The binder covered a patch of a bacterial DUF1330 domain-containing protein where one face of a helix, largely nonpolar, met strands and loops rich in charged residues.

Target sequence: MKAYVIGLIDVQDPDAYVKYAQNAPVTIAQYGGRYVIRNGAKHELEGPPPGERWVVLEFPSVEQAKRWFDSEEYQAIRPIRTNASTGKLFIIEGYDPPAA

Starting binder, a helical miniprotein of 77 residues: SEEEFYTEYIALVVQLMSRYPEEEAEKIAKKYAKKLKGLSKEELEKLGELALKKLDENKKDKYEKNIDKLIKAALKQ

Modelled complex:
């Protein structure tokens, strides 16, 4: 079952953050992940959308997403993000609907 | 690409500026305009339009004003 890492991020230091943003994709790909949303513009339907920068990463499983997050490769750059921004990261399990 | 880098960078700076009152937003623009040094007026205006398309619709007027401030700060470099 696919898993999604959700990042809701408010960038405080753009100079530092872009260094993280340039290096994060390779760490994600090494663990089978990919960006499915990377700071896409939000369009209001009912009330203002929360947060500013949204990222959504897709991984083959929760276990693989956790391996990425806990990896030496990602942990080496994680402080760049956490020192340059505030926000939340968490995993949401995907949904495979029954065949129609 | 270099265009994608600058588009994202401008969007990040403008989002930051938009969290603050005008006086502080101008200081932020001056600080982060350094990475835009050397770009022509035409290049900055194109990148500003691209950045605006990536920014949330419900704050468009504020973002446009702050993009203009950032471009002006960059041209003074």

Every statement about binding here came from a computed assessment of a modelled interface, and neither structures nor outcomes were measured. Each mutant was made from the running best, initially the starting binder, and compared with it.

The first mutant combined E8K and Y9R in the binder's first helix. Glu8 had formed a salt bridge with target Arg53, while Tyr9 lay against target Pro14, Asp15 and Val18 and hydrogen-bonded to Asp15. Predicted binding was far weaker. No reliable bound arrangement emerged, so neither edit could be singled out, although a lysine near Arg53 might have been repelled.

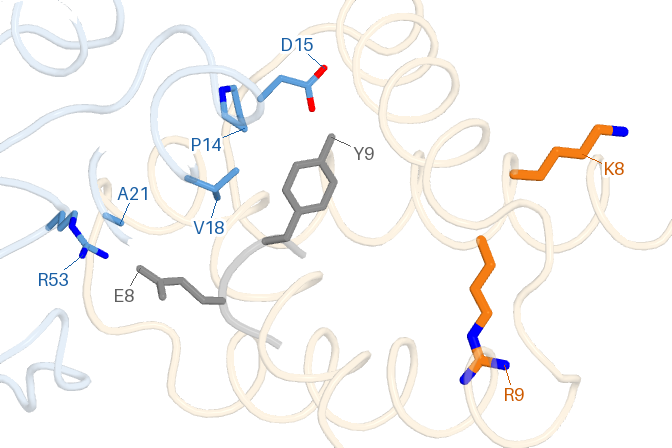
E8K and Y9R are laid onto the earlier pose near target Pro14, Asp15, Val18 and Arg53, with old side chains gray, new ones orange and target residues blue. Dashes in these pictures mark polar contacts in a single prediction; the text counts only contacts that most of the models share.

Y9N changed only the tyrosine that had covered target Pro14, Asp15 and Val18. The predicted effect was negative. Asparagine still hydrogen-bonded to Asp15 and touched Val18 but no longer reached Pro14, suggesting that the ring's broad surface mattered beyond its hydrogen bond.

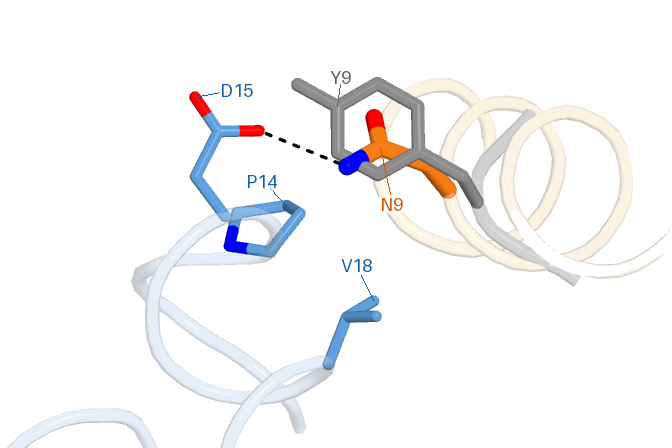
Y9N is shown with target Pro14, Asp15 and Val18.

In the binder's second helix, Y32L replaced a tyrosine that hydrogen-bonded to target Asp13 and rested on Pro14 and Asp15. The edit was predicted to diminish binding. Leucine kept only the Pro14 contact, and binder Tyr9 lost its hydrogen bond to target Asp15, so the two tyrosines may have supported each other.

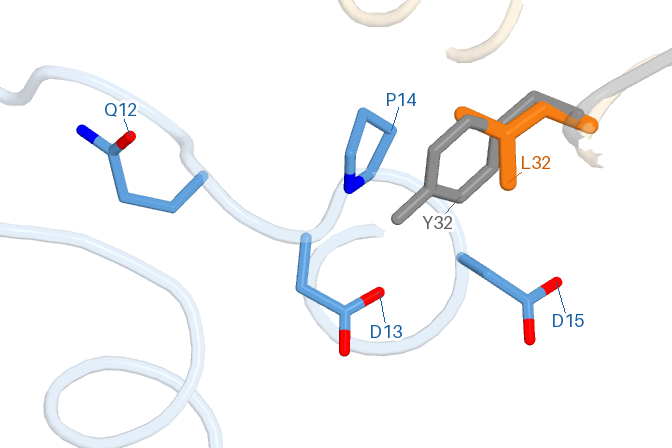
Y32L appears beside target Asp13, Pro14 and Asp15.

E57L altered a binder loop glutamate that had hydrogen-bonded to target His43. The predicted effect was strongly negative, and the binder could not be placed with confidence. Leucine cannot make that side-chain bond, but the size of the effect remained unexplained.

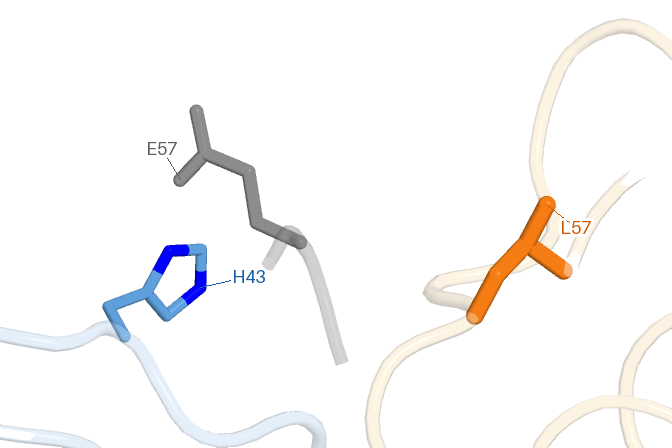
E57L is overlaid on the earlier pose beside target His43.

In the same binder loop, L55M exchanged a leucine that only grazed target Ala41. Predicted binding was stronger, and this mutant became the running best. Methionine touched Ala41 just as lightly, so the contacts did not explain the gain.

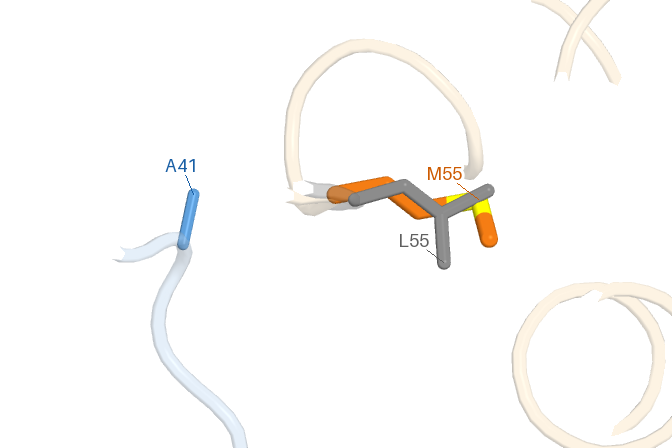
L55M is shown next to target Ala41.

D56W put tryptophan in place of the neighbouring loop aspartate, which had nestled against target Lys42, pairing with its charge and hydrogen-bonding to its backbone. This was predicted to diminish binding sharply. The complex had no dependable geometry, plausibly because a bulky, neutral ring could not reproduce the small carboxylate's polar contacts.

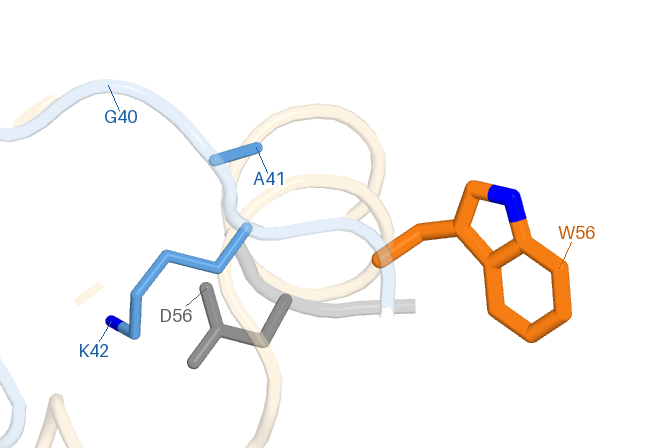
D56W is superimposed on the earlier pose near target Gly40, Ala41 and Lys42.

A11V enlarged an alanine in the binder's first helix that just brushed target Asn39. Predicted binding was essentially unchanged, and the edit was not kept. Valine remained marginal to the interface. Binder Asn58 gained a hydrogen bond to target Glu44 while binder Tyr9 lost its bond to target Asp15, changes that perhaps cancelled out.

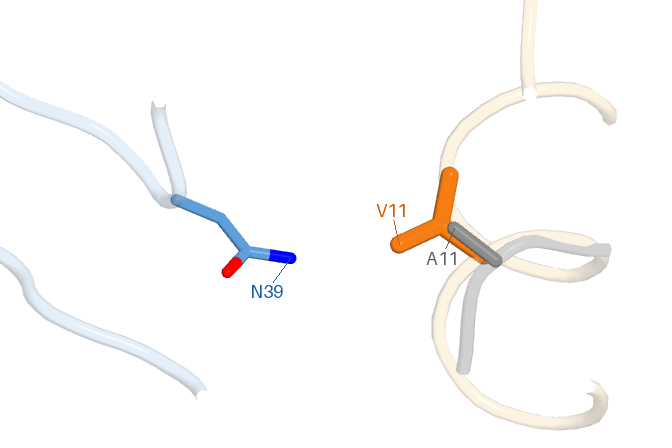
A11V appears beside target Asn39.

The next mutant paired A11G, at that same alanine near target Asn39, with E64K, at a fourth-helix glutamate that made no lasting contact with the target. The predicted effect was positive, and both edits joined L55M in the running best. Neither new residue engaged the target consistently, but binder Glu8 gained a salt bridge to target Arg38. That indirect change may have helped, though neither edit could be credited alone.

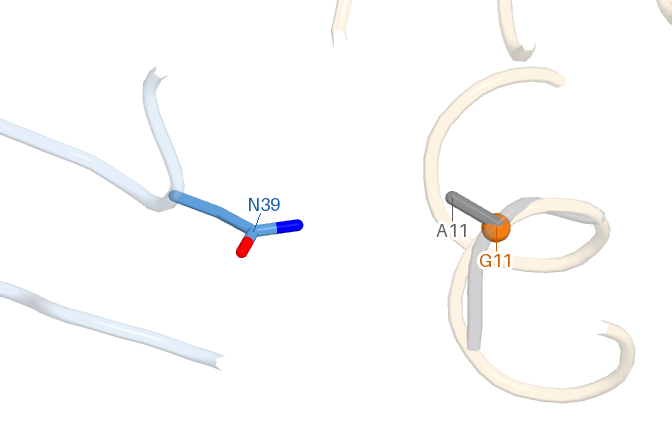
A11G is shown with target Asn39.

Y9R was then made by itself, replacing the binder tyrosine that lay over target Pro14, Asp15 and Val18. Predicted binding was weaker. Arginine formed a salt bridge with Asp15 and touched Val18 but missed Pro14. Binder Phe5 also lost contact with target Gln22, and binder Glu8 its bridge to target Arg38. As with asparagine, a polar link to Asp15 seemed a poor substitute for the ring.

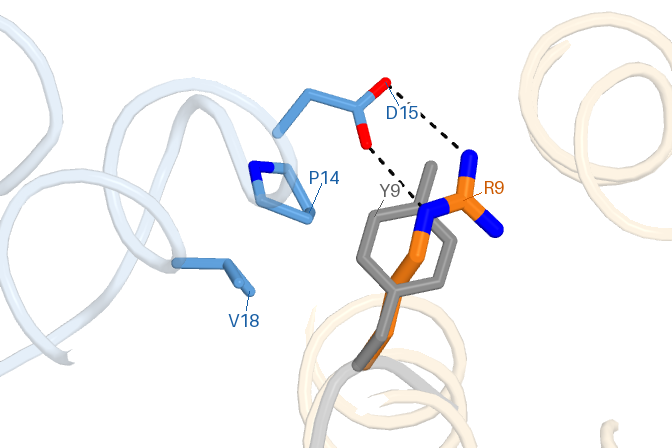
Y9R is drawn with target Pro14, Asp15 and Val18.

K35Y changed a lysine in the binder's second helix that leaned on target Asp15. It was predicted to diminish binding. Tyrosine touched both Asp15 and Val18 of the target, but the added surface probably did not repay the loss of a positive charge beside the aspartate.

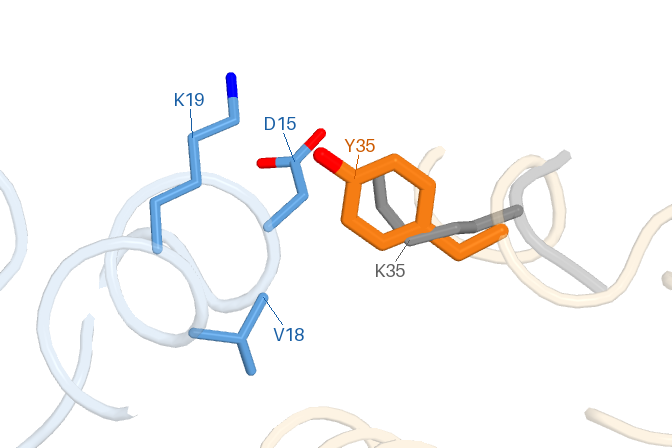
K35Y appears with target Asp15, Val18 and Lys19.

E8Q removed the charge from the binder glutamate that now bridged target Arg38 and Arg53. The predicted effect was negative. Glutamine managed only a hydrogen bond to Arg53, although binder Arg19 gained packing against target Glu52. Since glutamine and glutamate are nearly the same size, the lost charge was the likely cause.

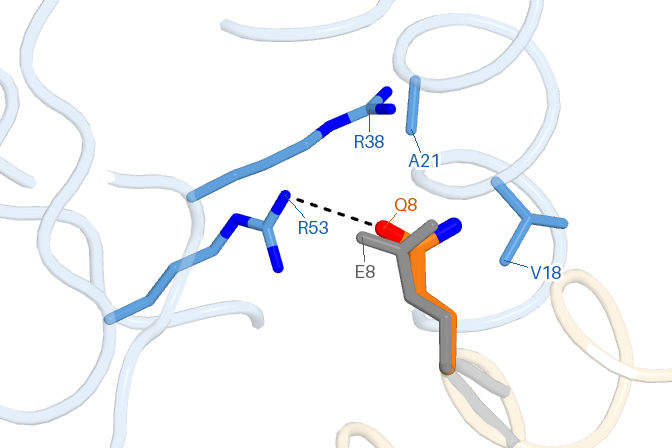
E8Q is shown near target Arg38 and Arg53.

Further along the binder's first helix, R19P replaced an arginine that touched target Asp10, hydrogen-bonded to the backbone of Val11 and formed a salt bridge with Glu52. Predicted binding came out weaker. Proline made no persistent contact and may also have distorted the helix. Elsewhere, binder Leu12 reached target Arg53, binder Gln15 hydrogen-bonded to target Asn39, and binder Asp56 came close to the similarly charged target Glu52.

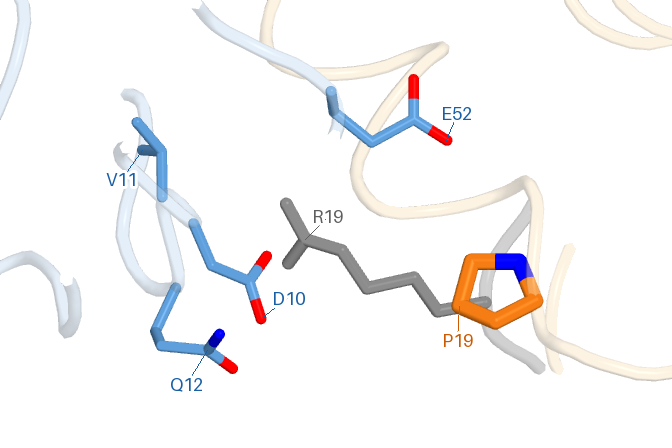
R19P is drawn with target Asp10, Val11 and Glu52.

R19E reversed the charge of the same arginine, the partner of target Asp10, Val11 and Glu52. This edit was predicted to diminish binding. Glutamate lost those interactions and placed its negative charge near Asp10. Together with the proline result, this suggested that the acidic patch suited a long, positive hydrogen-bond donor.

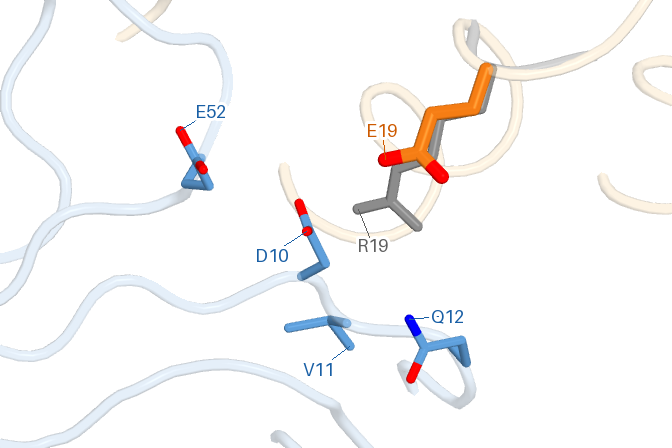
R19E appears beside target Asp10, Val11 and Glu52.

Y32L was made again on the updated running best, where binder Tyr32 rested on target Pro14 and Asp15 without bonding to Asp13. Predicted binding was again weaker. Leucine touched only Pro14, and binder Tyr9 lost both its packing and its hydrogen bond with target Asp15. The repeat pointed to the ring's reach and its support of Tyr9 more than to the Asp13 bond.

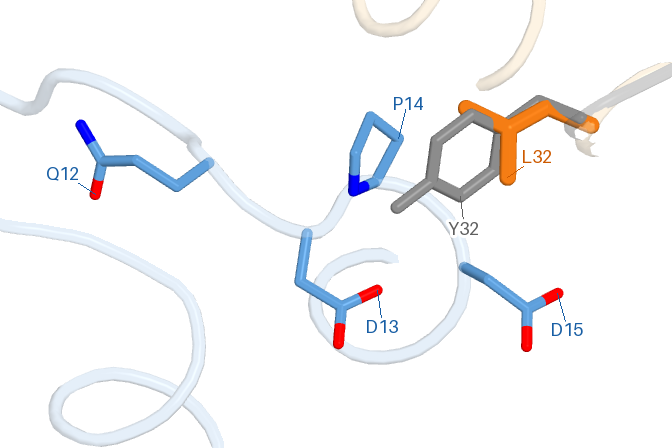
Y32L is shown with target Asp13, Pro14 and Asp15.

L16F and D56E came together. Leu16, in the binder's first helix, had lain against target Gln12 and Pro14, while binder Asp56 held target Lys42 by both side chain and backbone. Predicted binding was much weaker. Phenylalanine kept the same partners, and glutamate kept the salt bridge but lost the backbone hydrogen bond. Binder Leu12 shifted off target Pro14 toward Val18 and Arg53. Either larger side chain could have disturbed the fit, and their effects could not be separated.

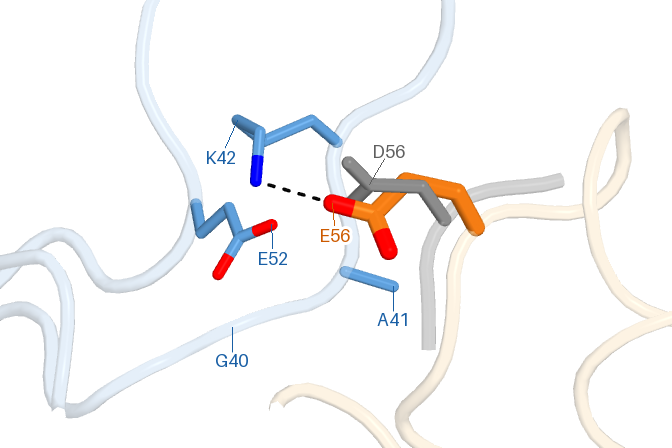
D56E is drawn near target Ala41, Lys42 and Glu52.

Q15N shortened a glutamine in the binder's first helix that sat against target Glu52. The predicted effect was about neutral, and the running best stayed as it was. Asparagine scarcely reached Glu52, which implied that this contact contributed little.

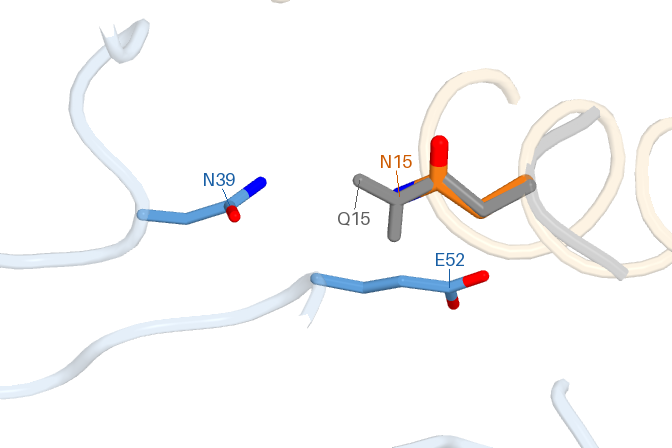
Q15N appears with target Asn39 and Glu52.

E8R put arginine in place of the binder glutamate paired with target Arg38 and Arg53. Predicted binding was weaker. The new side chain touched target Ala21 but sat close to both target arginines, and binder Lys54 lost a backbone hydrogen bond with target Ala41. Repulsion had probably replaced attraction, in keeping with the preference for an acid suggested by E8Q.

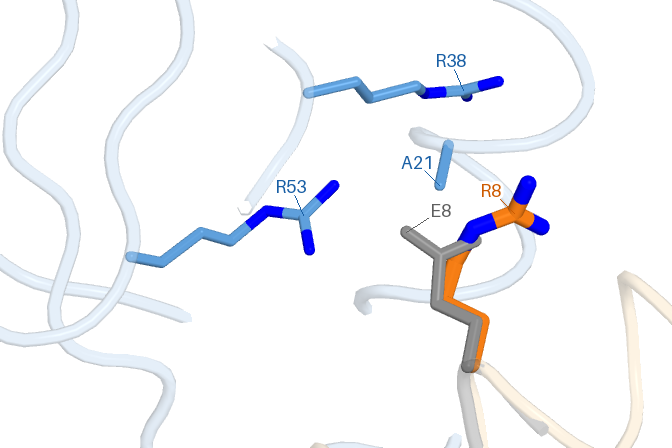
E8R is shown with target Ala21, Arg38 and Arg53.

L12I exchanged a leucine in the binder's first helix that lay against target Val11, Pro14 and Tyr17. The edit was predicted to boost binding and was carried forward. Isoleucine touched the same residues, so the contacts alone did not account for the gain, though branching nearer the backbone may have fitted this nonpolar patch more closely.

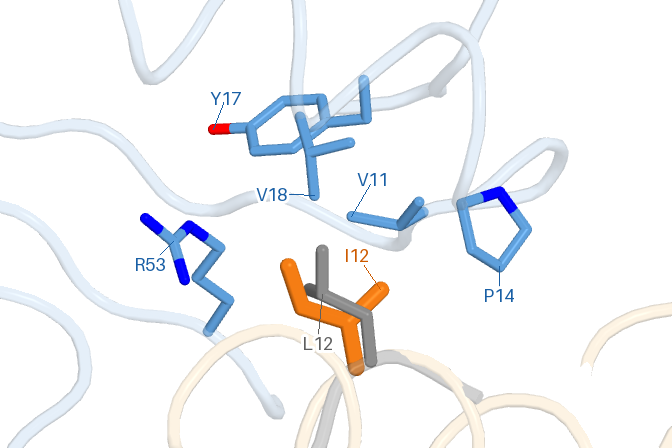
L12I is drawn with target Val11, Pro14 and Tyr17.

That mutant was the best design overall, carrying A11G, L12I, L55M and E64K. Its predicted binding was far stronger than that of the starting binder, and its interface was modelled with confidence.

Final sequence: SEEEFYTEYIGIVVQLMSRYPEEEAEKIAKKYAKKLKGLSKEELEKLGELALKKMDENKKDKYKKNIDKLIKAALKQ

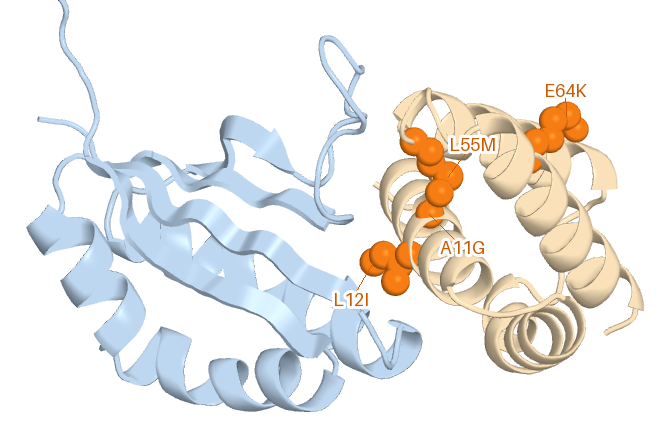
The final complex is shown with the target pale blue, the binder pale orange and the side chains that differ from the start as orange spheres.

The predictions favored a binder that surrounded target Pro14 with nonpolar and aromatic side chains. Binder position 12 preferred isoleucine to leucine, and positions 9 and 32 preferred tyrosine to every replacement tried. Binder Val13 and Leu16 also met Pro14, and Phe5 covered target Val18 and Gln22, though none of these was edited alone.

Around that core, the predictions favored complementary charges on the binder: glutamate at 8 for target Arg38 and Arg53, arginine at 19 for target Asp10 and Glu52, and lysine at 35 near target Asp15. In the binder's loop they favored methionine at 55, followed by Asp56 and Glu57 beside target Lys42 and His43. Binder positions 11 and 15 tolerated modest changes. The edits to avoid, by these predictions, were removing either tyrosine ring, neutralizing or reversing the matched charges, and putting large nonpolar residues in place of the loop's acids.